Engineer: The target is a GxxExxY protein from Nostocales: MNHEEAKETKEEERRMRRFSDEVERLAYGVIGAAIEVHRVLGAGFLERVYHQALATEFRLRGIPHKSKHLVAVNYKGYPIGEGELDFLVGDSF

The starting design is an 84-residue minibinder: SNSNSDYMAKLLLDTLMVAIKELNDDPDEEFGPEEELKILKTLKKVIEKRLEKYKDSDDESIKQLLKSFLKNVDEYIKKAEAKQ

Predicted complex (target, then binder):
């Protein structure tokens, strides 16, 4: 392996290390967001409350994420909450 | 309860995998099996570090969340290793 090939291999290794560091930072932030949601809300809420709180925390922290479509649900003209419409489960559906 | 923590752990994992794909130059490009496994092992390391931080905490709901997340990541790692 000559110097030019060794230099290219070292540059590829540095790029992969930077990507791994970014993944680690992102994972740390995502997990921190989940911890904060549980700290603020505690246990006992419905799943959709935790989902919305987590999405809000991601937004506050600038963490990229895909949002599910939330629609208002009404019963006889009275708001009763939000329904979740997930037409893009796995992005291919 | 356990079911809420498991739901949150699965949601976090799915969301995190999407967010990690956004770091690629081409987010439509799928991860290869070796890259996927490296990502999952990095995630496991971060979860274990968080668990260590909370080992003496009285907040059992946070500990249960982190344990559920670790369990789900380990399942993904086993599946990824089987593809090799």
């Amino acid at each position: 392996m000559n110097h030019e090939e060794a230099k290219e291999t070292k540059e590829e290794e540095r790029r992969m290390r930077r990507f791994s560091d970014e993944v680690e930072r992102l994972a740390y932030g995502v997990i921190g967001a989940a911890i904060e949601v549980h700290r603020v809300l505690g246990a006992g809420f419905l799943e959709r409350v935790y989902h919305q709180a987590l999405a809000t925390e991601f937004r506050l922290r600038g963490i990229p994420h895909k949002s599910k479509h939330l629609v208002a649900v009404n019963y006889k003209g009275y708001p009763i909450g939000e329904g979740e419409l997930d037409f893009l489960v796995g992005d291919s559906f | 309860s356990n079911s809420n923590s498991d739901y949150m752990a699965k949601l976090l994992l799915d969301t995190l995998m999407v967010a990690i794909k956004e770091l690629n130059d081409d987010p439509d490009e799928e991860f290869g099996p070796e890259e996927e496994l490296k990502i999952l092992k990095t995630l496991k390391k971060v979860i274990e570090k968080r668990l260590e931080k909370y080992k003496d905490s009285d907040d059992e709901s946070i500990k249960q969340l982190l344990k559920s997340f670790l369990k789900n990541v380990d399942e993904y790692i086993k599946k990824a290793e089987a593809k090799q």

How does it sit on the target?

Analyst: It has three helices, and the prediction cannot place it reliably. All structures and outcomes here are computed rather than measured, with each effect resting on how a predicted interface scores.

Engineer: Round 1 makes Y7M in the binder's first helix. What happens?

Analyst: It scores level with the start, which remains the current lead. Neither the aromatic ring nor the flexible methionine yields a dependable pose, so there are no contacts to compare.

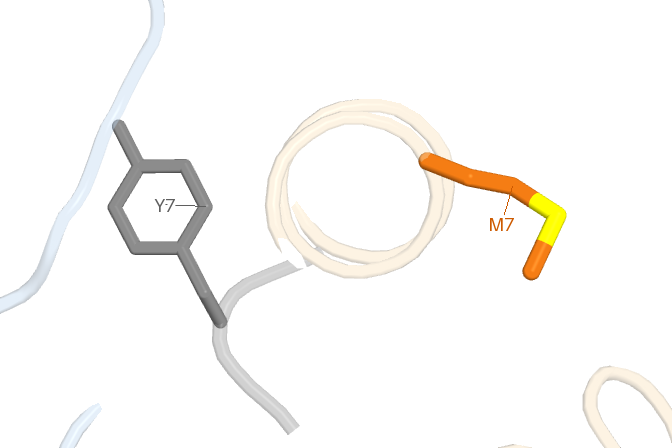
Y7M with the old binder laid onto the new pose; close-ups show old side chains gray, new ones orange and target residues blue, though none is near enough to draw here. Only one of the repeated predictions is pictured each time, with dashes for its possible hydrogen bonds; a bond that most other predictions lack is treated as absent in the text.

Engineer: And I47M, in helix 2, for round 2?

Analyst: The score hardly moves, and the edit is dropped. Exchanging a branched hydrophobic side chain for an unbranched one leaves the placement unresolved.

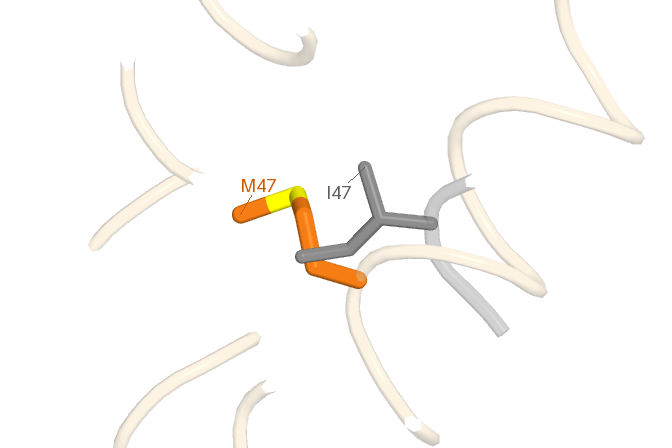
I47M with the old binder laid onto the new pose and no target residue close enough to draw.

Engineer: Round 3 combines Y7R and L16I in helix 1 with T42I in helix 2.

Analyst: It roughly ties with the start, so none is kept. Binder I16 does settle against hydrophobic target residues V30, A34 and L54, while R7 and I42 find no consistent partner.

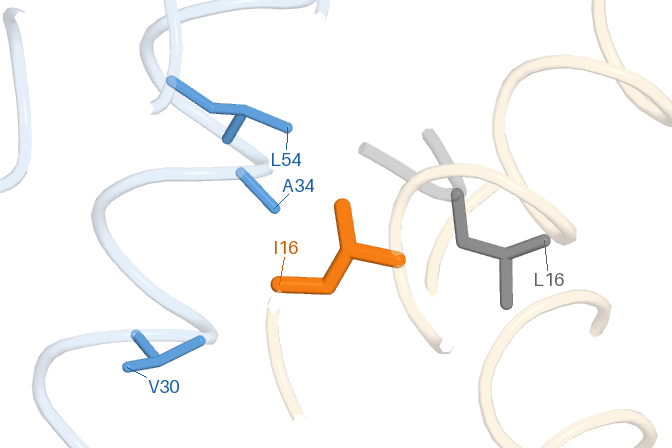
L16I with target V30, A34 and L54, the old binder laid onto the new pose.

Engineer: What about round 4, with S3E and N4R in helix 1 and R50Y in helix 2?

Analyst: This scores far above the start and becomes the current lead. The binder now has a defined pose. Its Y50 hydrogen-bonds to the backbone of target Y28 and lies against target Y28, I31 and I35. Binder R4 rests on the target's own Y50, and E3 grazes target E47. Tyrosine plausibly suits the hydrophobic patch better than arginine did, but the three edits share the credit.

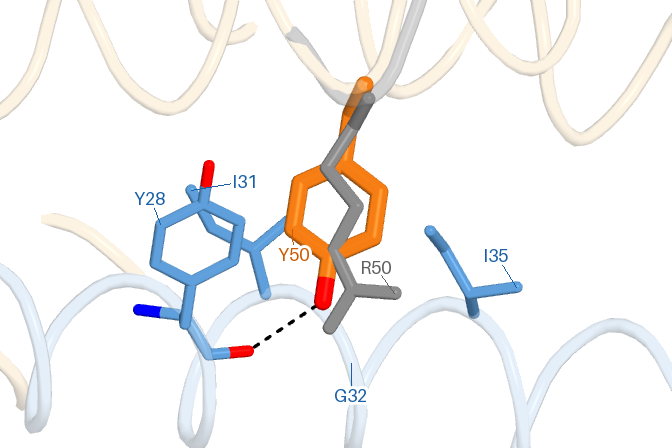
R50Y with target Y28, I31, G32 and I35.

Engineer: Round 5 is T15I alone, in helix 1.

Analyst: It underperforms the current lead in silico by a wide margin and is discarded. T15 leaned on target F58; with isoleucine, the binder has no trustworthy placement. The added bulk, the missing hydroxyl or both may be responsible.

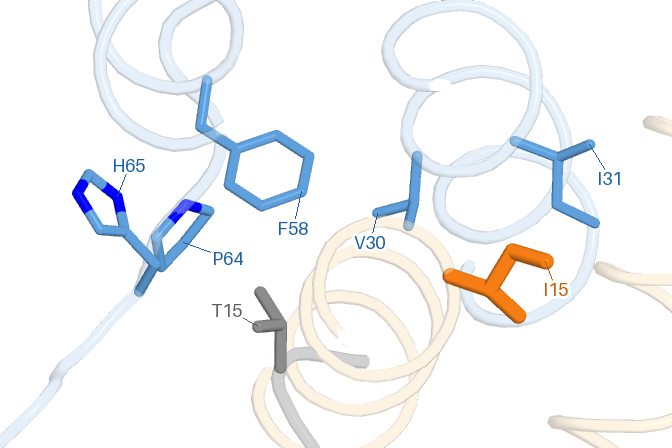
T15I laid onto the earlier design's pose, with target V30, I31, F58, P64 and H65.

Engineer: Round 6 pairs T15I with T42N in helix 2.

Analyst: The pair scores below the current lead and is set aside. Position 15 moves from target F58 to F87, and N42 trades packing against target V23 and E24 for a hydrogen bond to target S20. Binder R4, L11 and A19 also lose contacts, consistent with isoleucine unsettling helix 1.

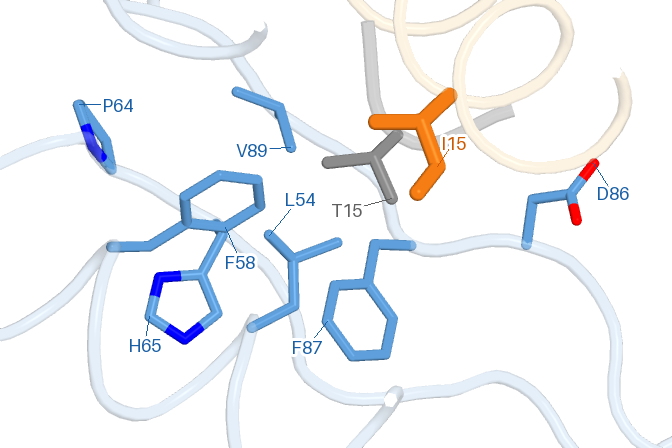
T15I among target residues including F58, F87 and V89.

Engineer: Round 7 has I20V in helix 1, plus I62E and L65F in helix 3.

Analyst: The result is about even, so the current lead stands. V20 keeps isoleucine's hold on target F19 and V23. E62 stays on target I35 and reaches target R39, while the larger F65 adds target I35 to A34 and H38. Helix 1 gains some contacts and loses others.

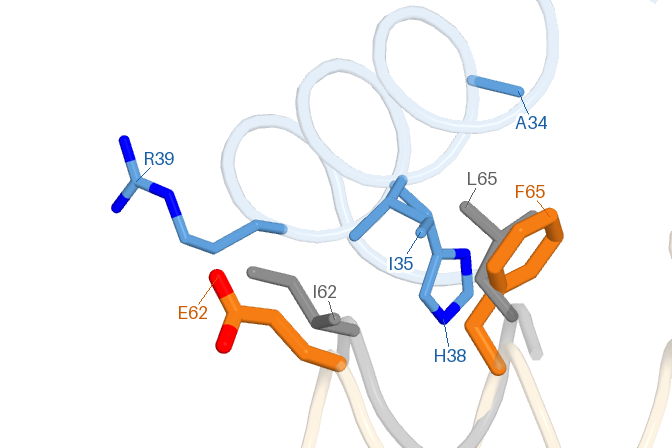
L65F and I62E with target A34, I35, H38 and R39, the old binder laid onto the new pose.

Engineer: How do R4N and L16I, both in helix 1, fare in round 8?

Analyst: They score on a par with the current lead and are not adopted. N4 still meets target Y50 and adds a hydrogen bond to the backbone of target F45. I16 retains target A27 and V30 but gives up L26. Arginine seems replaceable at position 4.

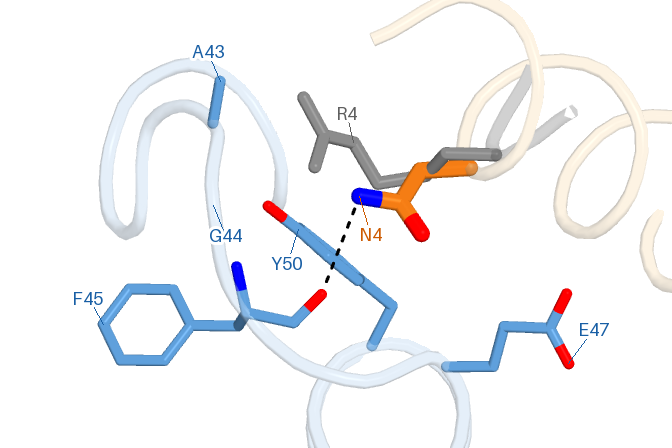
R4N with target A43, G44, F45, E47 and Y50.

Engineer: Round 9 brings L16E in helix 1, F31W in the following loop and I47Y in helix 2.

Analyst: That variant underperforms in silico, and the current lead stays. The pose is different. L16 lay on target L26, A27 and V30, whereas E16 sits by target H51 and L54, hydrogen-bonding to the former's backbone, with the like charge of target D86 nearby. Position 31 leaves target F19 for I35, H38 and R39, and position 47 still only brushes target I31. A carboxylate probably suits leucine's old hydrophobic site poorly, though its effect is not isolated.

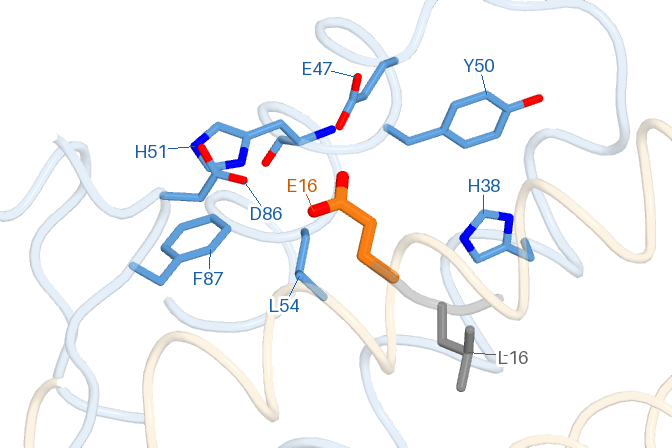
L16E with target residues including H51, L54 and D86, the old binder laid onto the new pose.

Engineer: In round 10 the edits are I20K and Y50W.

Analyst: There is no real change in score, and neither is retained. K20 only skims target F19, where isoleucine covered F19 and V23. W50 preserves tyrosine's backbone hydrogen bond and packing and adds target G32, as a larger ring with a donor can. The pose shifts, rearranging contacts along helix 1.

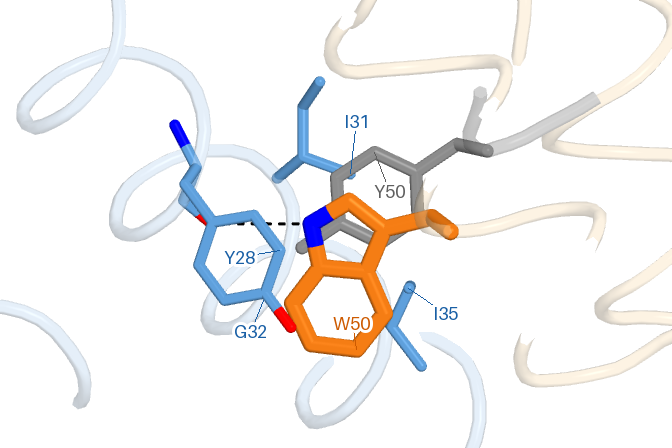
Y50W with target Y28, I31, G32 and I35.

Engineer: Round 11 puts A19R and K21M into helix 1.

Analyst: It about matches the current lead without replacing it. A19 touched target L26 and P64; the longer arginine keeps L26, reaches target H65 and hydrogen-bonds to the P64 backbone. Position 21 has no lasting contact either way. The contacts don't explain why the extra bonding brings nothing.

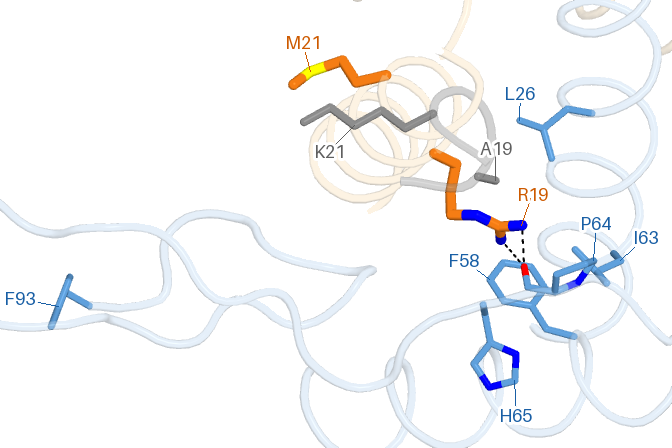
A19R and K21M with target residues including L26, P64 and H65.

Engineer: Round 12 tries L12T and L16M in helix 1, with N24R in the loop.

Analyst: The score is essentially unchanged, so these are left behind. L12 packed against target A34 and L54, which the smaller threonine only grazes. M16 exchanges target L26 for I31, staying on hydrophobic ground, and R24 sits more fully on target F19 than asparagine did.

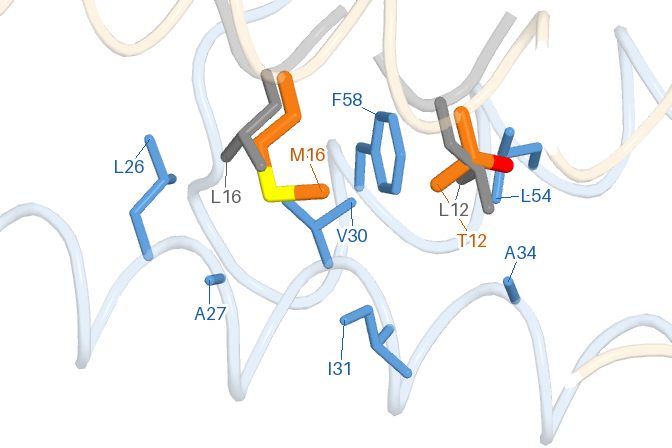
L16M and L12T with target residues including A27, V30, I31, A34 and L54.

Engineer: What comes of P27M in the loop, with T42F and Y50M in helix 2, in round 13?

Analyst: They score far below the current lead and are rejected. M27 reaches target F19, where proline had no stable contact, and F42 keeps threonine's partners, target V23 and E24. M50 loses the backbone hydrogen bond to target Y28 and the contact with target I35. Binder K45 also loses its salt bridge to target E24. A loosened helix 2 is a reasonable reading, but no single edit can be blamed.

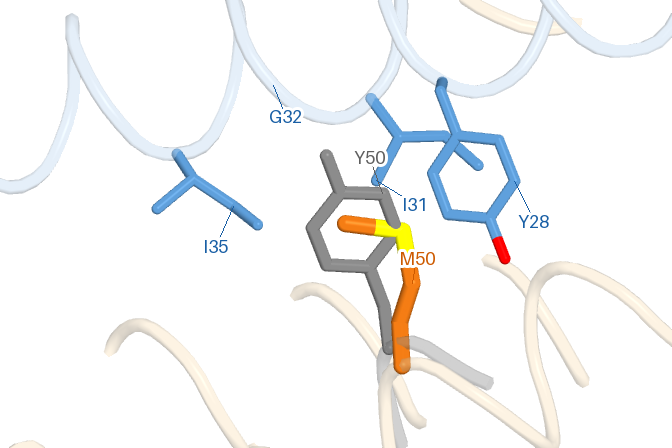
Y50M with target Y28, I31, G32 and I35.

Engineer: Round 14 makes E3L, L12A and Y50Q.

Analyst: This one holds level, leaving the current lead in place. Position 3 still just brushes target E47, and A12 makes only glancing contacts where leucine packed. Q50 keeps target Y28 as its sole partner, without the hydrogen bond. Losing that bond therefore need not lower the score, although new packing by binder M8 and L65 may compensate here.

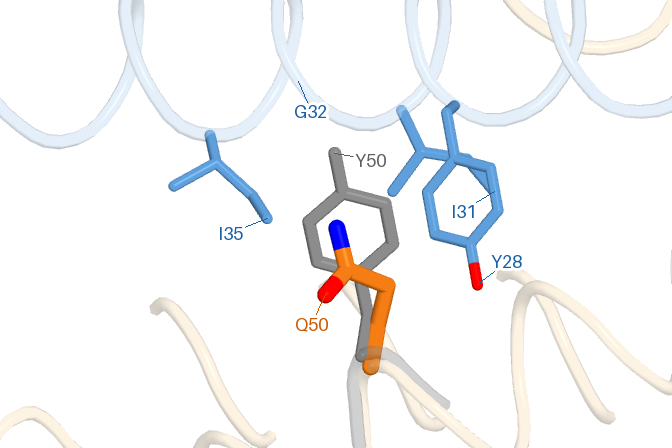
Y50Q with target Y28, I31, G32 and I35.

Engineer: Round 15 is the single edit T15S.

Analyst: Serine outperforms threonine in silico, and this becomes the current lead. Position 15 leaves target F58, hydrogen-bonds to the backbone of target F87 and nestles against target V89. Together with both isoleucine results, this suggests that a small hydroxyl-bearing side chain fits best beside this target loop.

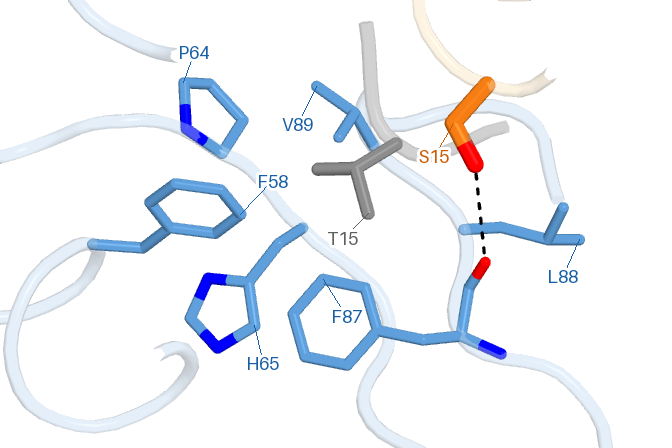
T15S with target residues including F58, F87, L88 and V89.

Engineer: Round 16 has M8L and V18K in helix 1, and I62M in helix 3.

Analyst: The score falls far below the current lead's, so they are dropped. M8 lightly touched target H38, Y50, H51 and L54, while L8 packs against Y50 alone. K18 gains target V89, where valine had no regular partner. M62 keeps target I35 but loses R39, and binder R4 and L65 lose target Y50 and I35, respectively. Those losses may matter, but they don't clearly account for so large a drop.

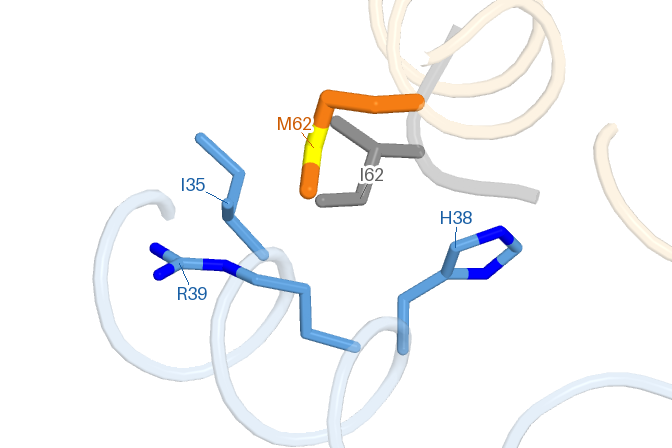
I62M with target I35, H38 and R39.

Engineer: Round 17 combines Y7R in helix 1 with F31M in the loop.

Analyst: It scores above the current lead and takes its place. Y7 lay against target E47 and H51; R7 forms a salt bridge with that glutamate. M31 gives up phenylalanine's contact with target F19, while binder R4 gains target E47 and M8 gains target Y50. The charge pair is a plausible cause, but the edits came together, and Y7R brought no gain in the round 3 combination.

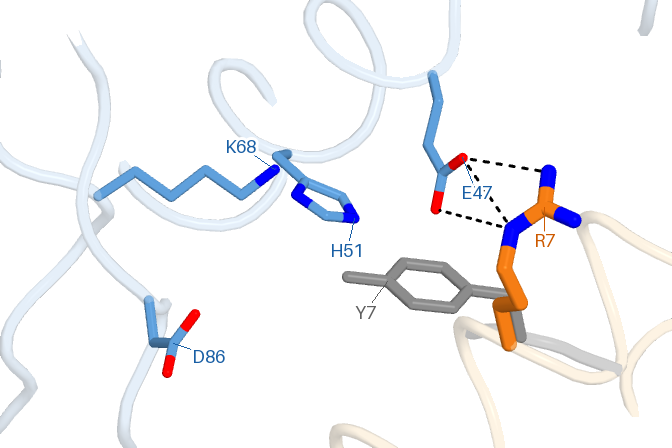
Y7R with target E47, H51, K68 and D86.

Engineer: And K49N, in helix 2, for round 18?

Analyst: It scores about the same as the current lead and is not kept. Lysine's salt bridge with target E24 gives way to a hydrogen bond and packing with target Y28, apparently an even trade.

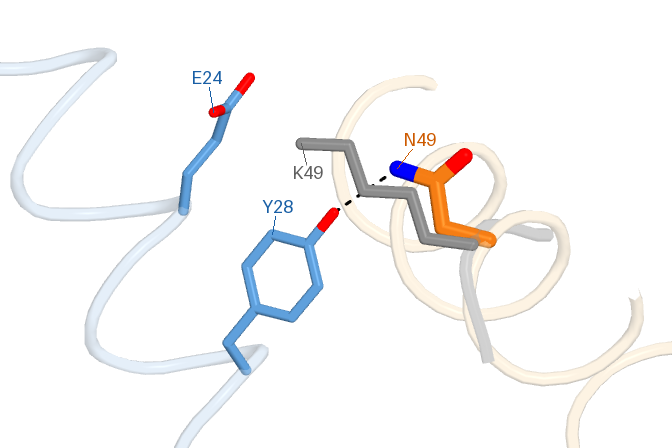
K49N with target E24 and Y28.

Engineer: Which design comes out best overall?

Analyst: The one from round 17, carrying S3E, N4R, Y7R, T15S, F31M and R50Y. It scores far above the start, and its interface is predicted with confidence. Its sequence is: SNERSDRMAKLLLDSLMVAIKELNDDPDEEMGPEEELKILKTLKKVIEKYLEKYKDSDDESIKQLLKSFLKNVDEYIKKAEAKQ

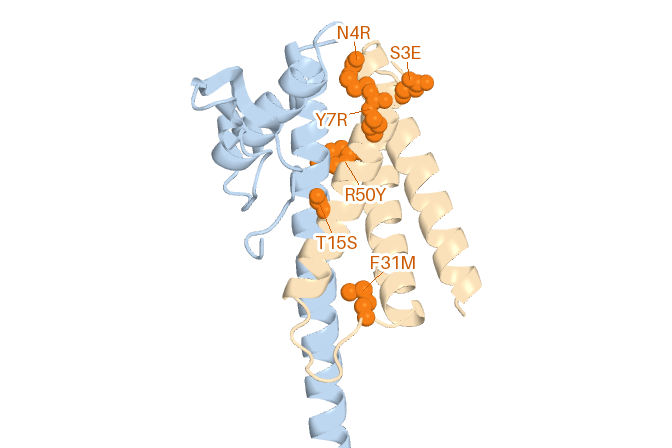
The whole final complex, with the target pale blue, the binder pale orange and side chains that differ from the start as orange spheres.

Engineer: So what does this target want from a binder?

Analyst: The predictions favor hydrophobic cover along the target helix running from F19 to R39, supplied by binder L12, L16 and I20 in helix 1, V46, Y50 and Y54 in helix 2, and I62, L65, L66 and F69 in helix 3. Binder M8 extends that cover to target Y50, H51 and L54. At binder position 50, an aromatic hydrogen-bond donor both covers target I31 and I35 and reaches the backbone of target Y28, although glutamine is tolerated in one combination.

Around that core, they favor serine at position 15, the only gain traced to a single edit; in the final design it hydrogen-bonds to the backbone of target V89. Positive side chains face the target's glutamates, with binder R4 and R7 at target E47 and binder K45 and K49 at target E24, though asparagine can serve at 4 or 49.

The clearest thing to avoid is isoleucine at 15. With less certainty about the individual edits, the predictions also disfavor the combinations that put a negative charge at 16, strip helix 2 of both its backbone hydrogen bond and the K45 salt bridge, or bring M8L, V18K and I62M together.